# Designing a nanobody against RecX

The target is regulatory protein RecX from Serratia.

Target sequence: MISYCYQHNWLDDRRFANSFIASRSRKGYGAQRIRSELMQKGVDKEIVQDALAECEIDWCEQAREIALRKFGDPLPVEWKEKAKVLRYLLYRGFFQEEIQSIYRDFAQ

Starting nanobody, numbered sequentially rather than by an antibody scheme: QVQLVESGGGLVRTGGSLRLSCAASGSTFGNYEFKWYRQAPGLQREWIATIFTFGLTKYASSVEGRFTGSRENEETVYLYLNNLEPEDTAVYYCEVFEFGDEKNYWGQGTQVTVSS

This is the structural model for those sequences.
Amino acid sequence: MISYCYQHNWLDDRRFANSFIASRSRKGYGAQRIRSELMQKGVDKEIVQDALAECEIDWCEQAREIALRKFGDPLPVEWKEKAKVLRYLLYRGFFQEEIQSIYRDFAQ
Amino acid sequence: QVQLVESGGGLVRTGGSLRLSCAASGSTFGNYEFKWYRQAPGLQREWIATIFTFGLTKYASSVEGRFTGSRENEETVYLYLNNLEPEDTAVYYCEVFEFGDEKNYWGQGTQVTVSS
């Protein structure tokens, strides 16, 4: 009885997490912000981790698309303007390696 | 609540080198922008470096060419202090901006003393 109720709450939380991830990613948010928001809403850490790991979102492409939409193509390379792009993506909660994939030549 | 730990300060002779480190922890989601400052006795705190991601760094003219910032990972940065001069004697502070809560946090500072 208790185990059965626990399983149903877990499934409800997982369904909520999946829907939340889909909705927030369409709004241009990255996995780090989505994780933080889900945890603040009380979804168990393991459920959040599993939902993000099993989603089929290409976070690198998402970061690229939102950056190009906001700042234009090509993205700026001057220090001040490039810093604005990077801060925007960091605020949106993308991982640094996802952001780096947009600016591969920046590694050297 | 974000916590910062600076380390690596100490006593060094003129012309010497040191590596300072700053480690951040406790963030909402771990995206940080790091800055280094220093404060010599009786002077105002001076910005000396911004260490952004992917090698994007900026330095104050007083240290450019001698100090190099690098980022080890999302939570830890270094400041390499080379060709140190007595004028570089100061308490060195790390500041971090955490993008999740949009707040700035400061460390307690680490003392660098350059003897002539």

All structures and binding outcomes here are computational predictions, and none has been measured.

## The three CDR loops and the target helices

Problem: In the binder's CDR2, F52 rests against target A83, L86 and R87. True or false: F to N at position 52 weakens predicted binding.

Solution: True, it becomes far weaker, and no reliable complex emerges. A small polar amide is probably a poor match for the nonpolar surface the ring covers. Only improvements are carried forward, so the starting nanobody remains the working design.

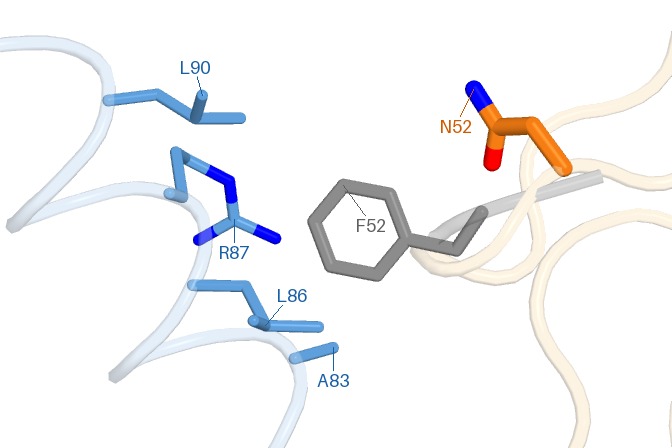
F to N at binder position 52, with the old side chain gray, the new one orange, and target A83, L86, R87 and L90 blue. In every panel, a dashed line is a polar contact in that particular model; some don't hold up in repeat predictions, and the text doesn't count them.

Problem: Binder G30 grazes target Q32, F52 covers target A83, L86 and R87, and G100 just reaches target R33. Is predicted binding impaired by combining G to N at position 30, F to L at position 52 and G to L at position 100?

Solution: Not at all; it is enhanced, and this becomes the working design. The N30 backbone hydrogen-bonds to target Q96, L52 keeps the ring's partners, and L100 lies against target Q32 and R33. Binder L56 gains target Y103, while F29 leaves target R33 and G93. Leucine apparently supplies the nonpolar surface needed at 52, but no single mutation can be credited.

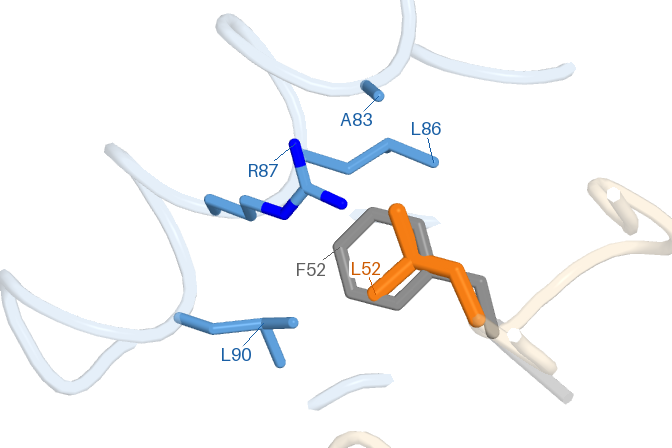
F to L at binder position 52, beside target A83, L86, R87 and L90.

Problem: In CDR3, binder F99 nestles against target R87, L90 and Y91. Does F to Y at position 99 leave the target bound more firmly than the working design is predicted to hold it?

Solution: No, less firmly, by prediction. Y99 keeps the same partners, while binder L100 loses target Q32. The added hydroxyl may be awkward to accommodate in a snug site.

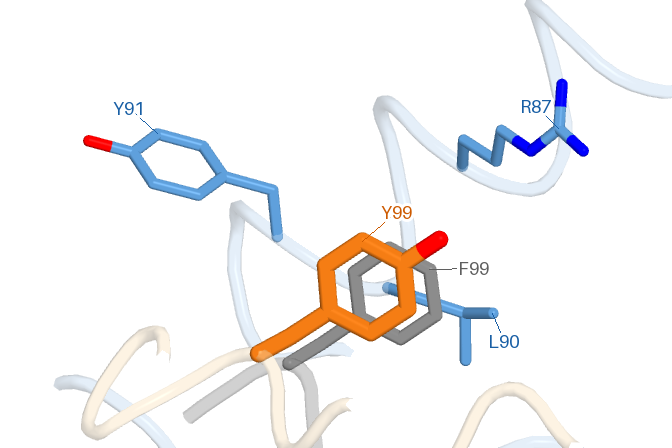
F to Y at binder position 99, with target R87, L90 and Y91.

Problem: Binder F29, in CDR1, contacts target Q32, R35 and S36. F54 lies against target L86, Q96, I99, Q100 and Y103 and makes a backbone hydrogen bond to that tyrosine, which binder G55 brushes. What would you anticipate from F to L at position 29, F to I at position 54 and G to D at position 55?

Solution: Essentially no change in predicted binding, so the working design stands. The new residues make only glancing contacts. Binder N30 and T53 lose their hydrogen bonds to target Q96, and L56 loses target Y103, while L52 gains target L90. The contacts do not explain why these losses cost so little.

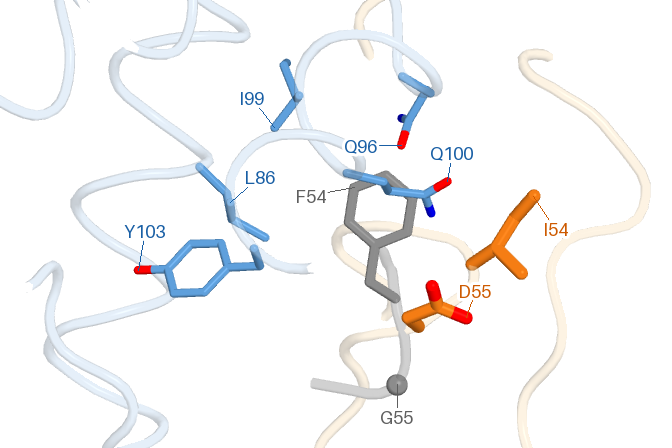
F to I at binder position 54 and G to D at position 55, with target L86, Q96, I99, Q100 and Y103.

Problem: Binder T50 skims target R87, F99 meets target R87, L90 and Y91, and L100 meets target Q32 and R33. True or false: T to I at position 50, F to D at position 99 and L to I at position 100 together weaken predicted binding.

Solution: True, it becomes much weaker, with no dependable binding arrangement. Replacing a packed ring with a small charged group is a plausible cause, though the mutations are not tested separately.

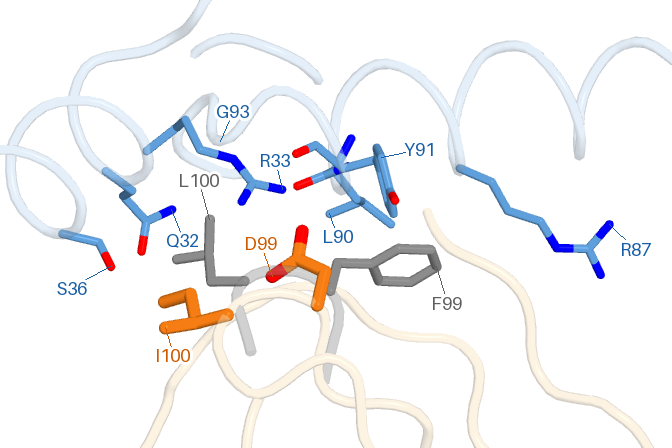
F to D at binder position 99 and L to I at position 100, overlaid on the earlier pose near target Q32, R33, R87, L90 and Y91.

Problem: Binder F29 contacts target Q32, R35 and S36, and F99 contacts target R87, L90 and Y91. Binder E102 touches target Y91 and forms a salt bridge with target R33. Is predicted binding impaired by F to Y at position 29, F to Y at position 99 and E to Y at position 102?

Solution: Yes, severely. Y29 retains only target Q32, Y99 keeps its neighbours, and Y102 keeps target Y91 without the salt bridge. Binder L56 loses target A83 and Y103. Y99 is already unfavorable alone, and the other losses may compound its cost.

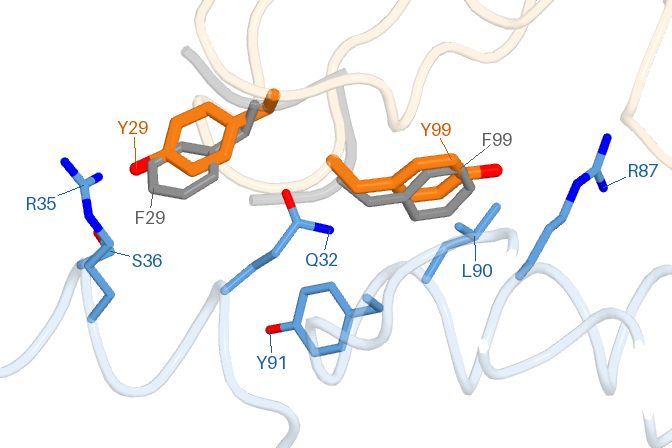
F to Y at binder positions 29 and 99, with target Q32, R35, S36, R87, L90 and Y91.

## CDR1 and CDR2 near target W79 and Q96

Problem: Binder Y32 grazes target Q96, L52 covers target A83, L86 and R87, and F54 spans target L86, Q96, I99, Q100 and Y103. Is the target expected to be held more firmly after Y to L at position 32, L to N at position 52 and F to M at position 54?

Solution: No, far less firmly, and the binder cannot be placed with confidence. N52 is the likely suspect, since it has the same predicted effect alone in the starting nanobody.

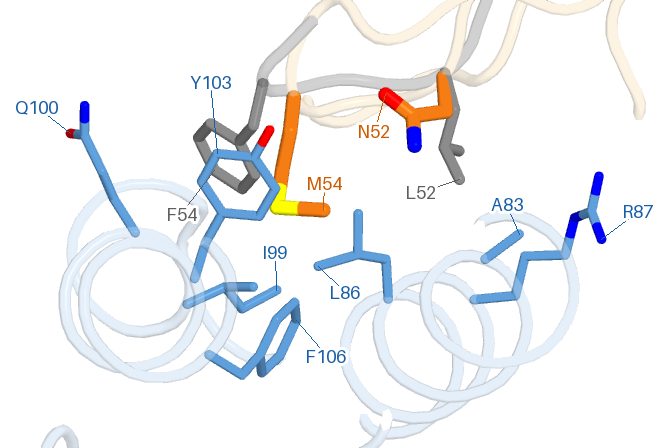
L to N at binder position 52 and F to M at position 54, overlaid on the earlier pose near target A83, L86, R87, I99, Q100 and Y103.

Problem: Binder Y32, in CDR1, only brushes target Q96. What would you anticipate from Y to L at position 32 alone?

Solution: Essentially no change in computed binding, and the mutation is not kept. L32 brushes the same residue, suggesting that this position is peripheral and that the previous decline stems mainly from the CDR2 mutations.

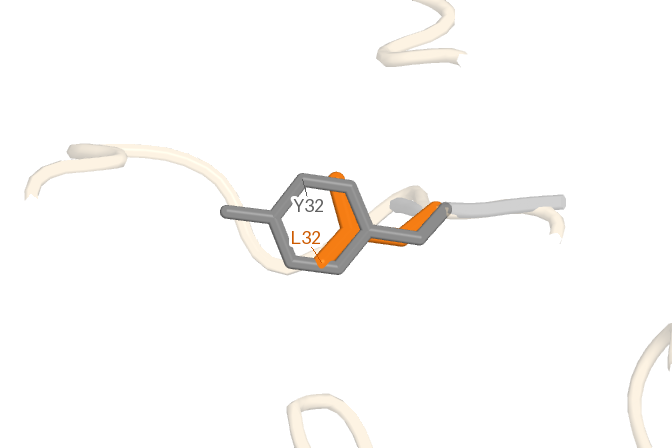
Y to L at binder position 32, with no target residue close enough to draw.

Problem: Binder F29 meets target Q32, R35 and S36, L56 meets target W79, K82, A83 and Y103, and L100 meets target Q32 and R33. True or false: F to Y at position 29, L to D at position 56 and L to P at position 100 weaken predicted binding.

Solution: True, by a wide margin. Y29 keeps target Q32 and hydrogen-bonds to target S36, D56 forms a salt bridge with target K82, and P100 meets target Y91. Among other shifts, binder N31 trades its bonds to the target backbone at L90 and F94 for one to target Q96, while binder T53 loses its own bond there. The new polar contacts probably cannot repay the lost packing and backbone bonds.

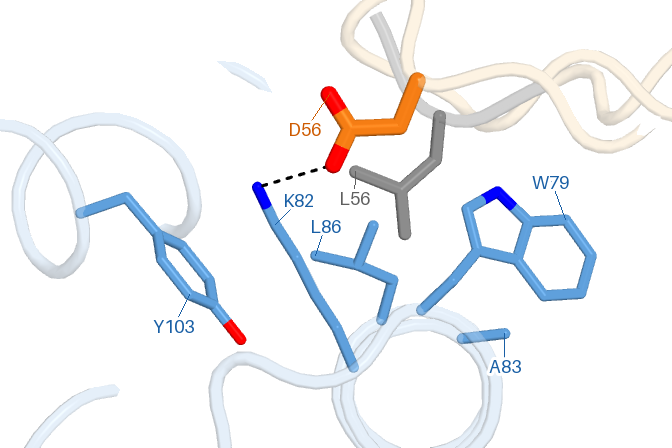
L to D at binder position 56, with target W79, K82, A83, L86 and Y103.

Problem: Binder L52 contacts target A83, L86 and R87; L56 contacts target W79, K82, A83 and Y103; F99 contacts target R87, L90 and Y91. Is predicted binding impaired by L to W at position 52, L to I at position 56 and F to W at position 99?

Solution: Yes, greatly, and no credible complex is modelled. All three remain hydrophobic, so shape is the likelier problem: two tryptophans may crowd the same target helix.

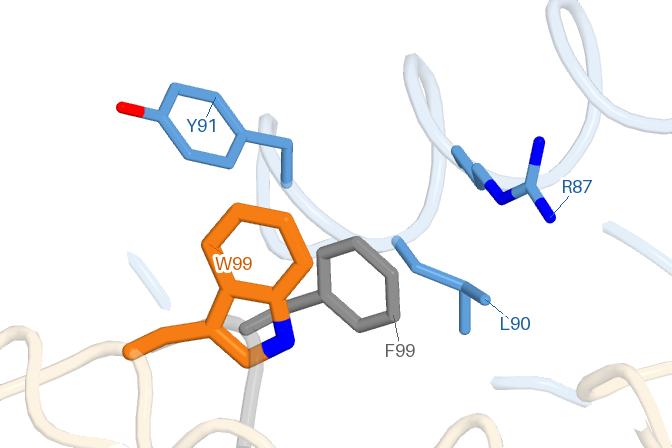
F to W at binder position 99, overlaid on the earlier pose beside target R87, L90 and Y91.

Problem: Binder N31 hydrogen-bonds to target Q32 and the target backbone at L90 and F94. F54 spans target L86, Q96, I99, Q100 and Y103, and the T57 backbone bonds to target W79. Would N to M at position 31, F to S at position 54 and T to I at position 57 give a firmer predicted hold?

Solution: No, a much looser one, without a trustworthy structure. Methionine cannot reproduce the amide's hydrogen bonds, and serine offers little nonpolar surface. Either could contribute, as could I57.

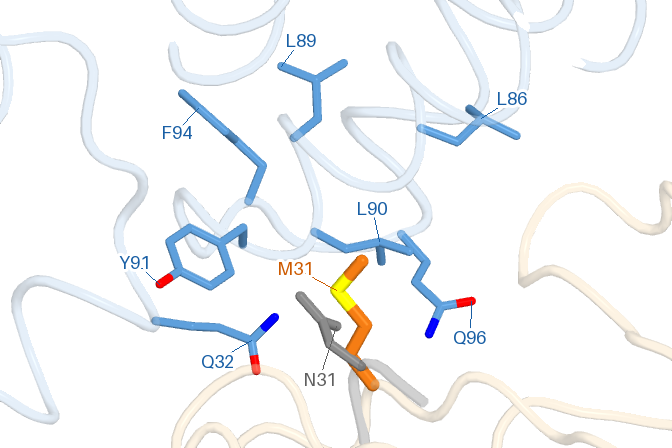
N to M at binder position 31, overlaid on the earlier pose near target Q32, L90, F94 and Q96.

## CDR3 near target R33 and Y91

Problem: Binder L100 leans on target Q32 and R33. What would you anticipate from L to G at position 100, which restores the starting residue?

Solution: An improvement in predicted binding, making this the working design. The G100 backbone hydrogen-bonds to target R33. Binder F29 regains target R33 and G93 while leaving S36, the N30 backbone bonds to target Q32, and L56 loses target Y103. Glycine probably lets the main chain approach the arginine. The earlier gain therefore seems to come from N30, L52 or both, and both stay.

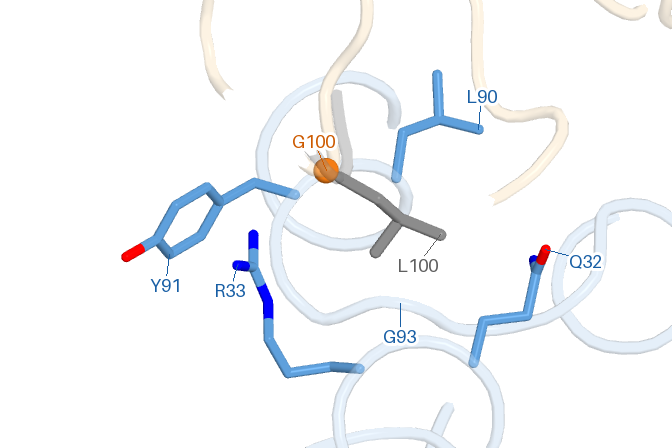
L to G at binder position 100, with target Q32, R33, L90, Y91 and G93.

Problem: Binder G100 now bonds through its backbone to target R33. True or false: G to E at position 100 weakens predicted binding.

Solution: True, it becomes far weaker. Despite its opposite charge, E100 hardly reaches target R33, and the backbone bonds from binder positions 99 and 100 to that arginine disappear. As with leucine, a side chain here appears to obstruct the close approach.

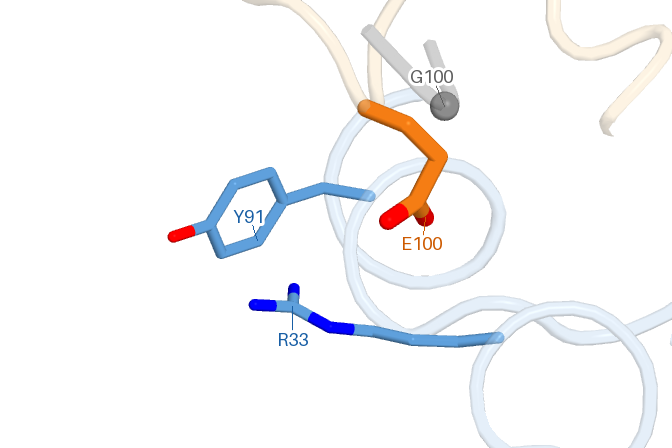
G to E at binder position 100, beside target R33 and Y91.

Problem: Binder F99 sits against target R87, L90 and Y91, with its backbone bonded to target R33. With glycine next door, is predicted binding impaired by F to Y at position 99?

Solution: Yes, it is impaired again. Y99 preserves those contacts, but binder L52 loses target R87. A penalty in both backgrounds suggests that the hydroxyl itself fits poorly.

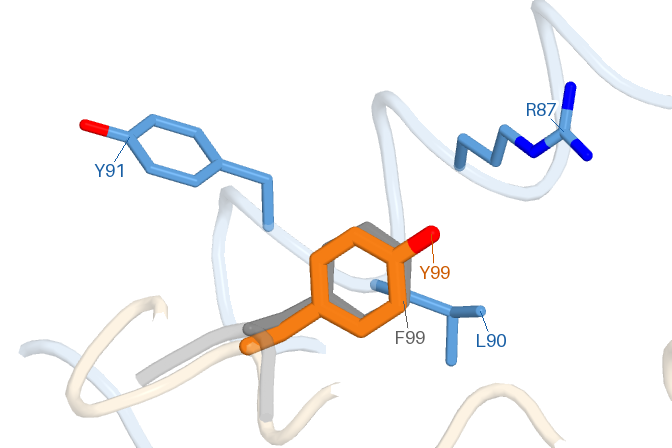
F to Y at binder position 99, against target R87, L90 and Y91.

Problem: The working design retains F99, touching target R33, R87, L90 and Y91. Is the target expected to be bound more firmly after F to W at position 99?

Solution: No, the predicted hold is far less firm. W99 keeps those partners, but binder L52 loses target R87, L56 loses target A83, and G100 loses its bond to target R33. The larger ring may push neighbouring parts of the interface apart.

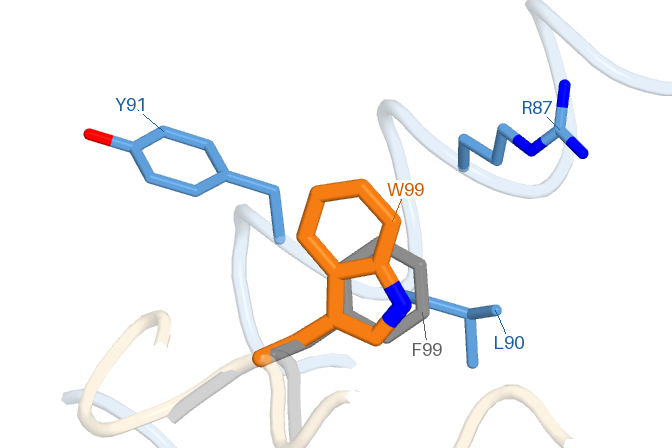
F to W at binder position 99, with target R87, L90 and Y91.

## CDR1 near target Q32 and R35

Problem: Binder T28 makes only faint contact with target R35. What would you anticipate from T to D at position 28?

Solution: An improvement in modelled binding, and D28 joins the working design. Its backbone hydrogen-bonds to target R35, and its carboxylate forms a salt bridge with target K45. An acid probably suits this basic patch because it adds a charge pair without sacrificing packing.

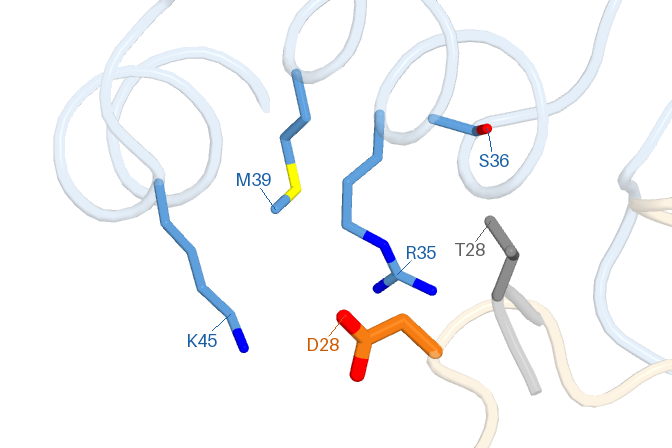
T to D at binder position 28, with target R35, S36, M39 and K45.

Problem: Binder N31 rests on target L90 and hydrogen-bonds to target Q32 and the target backbone at L90 and F94. True or false: N to L at position 31 weakens predicted binding.

Solution: True, drastically, and no convincing complex results. Leucine is similar in size but lacks the amide, so those hydrogen bonds are probably what anchors this position.

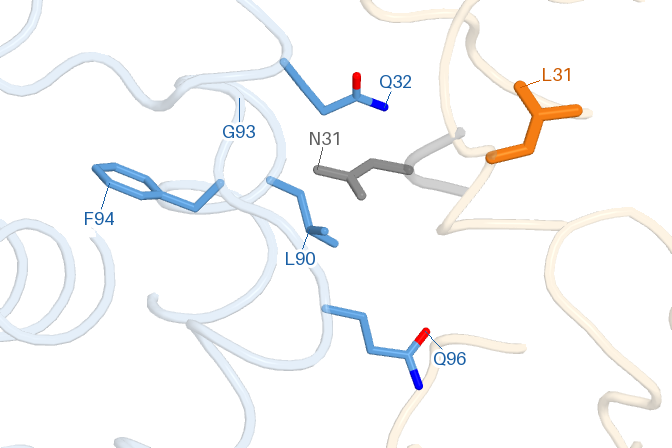
N to L at binder position 31, with target Q32, L90, G93, F94 and Q96.

## The whole interface

The best design carries T to D at position 28, G to N at position 30 and F to L at position 52. It is predicted to bind far better than the starting nanobody, with a confidently modelled interface.

Final sequence: QVQLVESGGGLVRTGGSLRLSCAASGSDFNNYEFKWYRQAPGLQREWIATILTFGLTKYASSVEGRFTGSRENEETVYLYLNNLEPEDTAVYYCEVFEFGDEKNYWGQGTQVTVSS

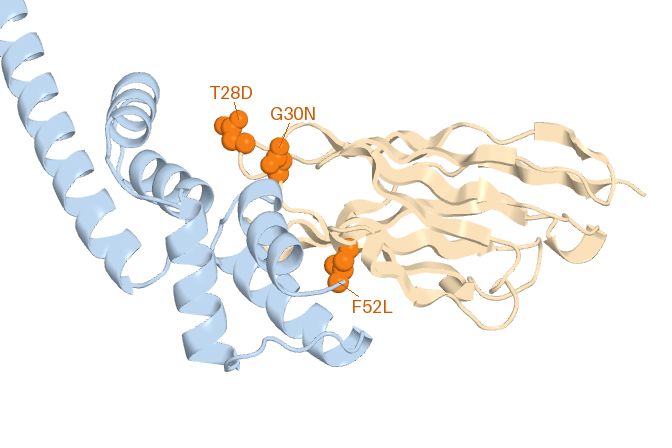
The final complex, with the target pale blue, the binder pale orange and the side chains that differ from the start as orange spheres.

In the binder's CDR1, the predictions favor an acid at 28, facing target K45, and asparagine at 31, bonding to the target backbone. Binder position 32 accepts either tyrosine or leucine.

In CDR2, they favor leucine or phenylalanine at 52, against target A83, L86 and R87. Binder L56 extends this nonpolar contact toward target W79, though it is never tested alone. The binder's rings at 29 and 54 appear less critical, since one combination replaces both with aliphatic side chains at little predicted cost.

In CDR3, they favor phenylalanine at 99, against target R87, L90 and Y91, and glycine at 100, with both backbones bonding to target R33.

The predictions argue against giving the binder leucine at 31, asparagine at 52, a larger or hydroxylated ring at 99, or leucine or glutamate at 100. They favor added charge where it reaches a partner while leaving nonpolar packing and backbone hydrogen bonds intact.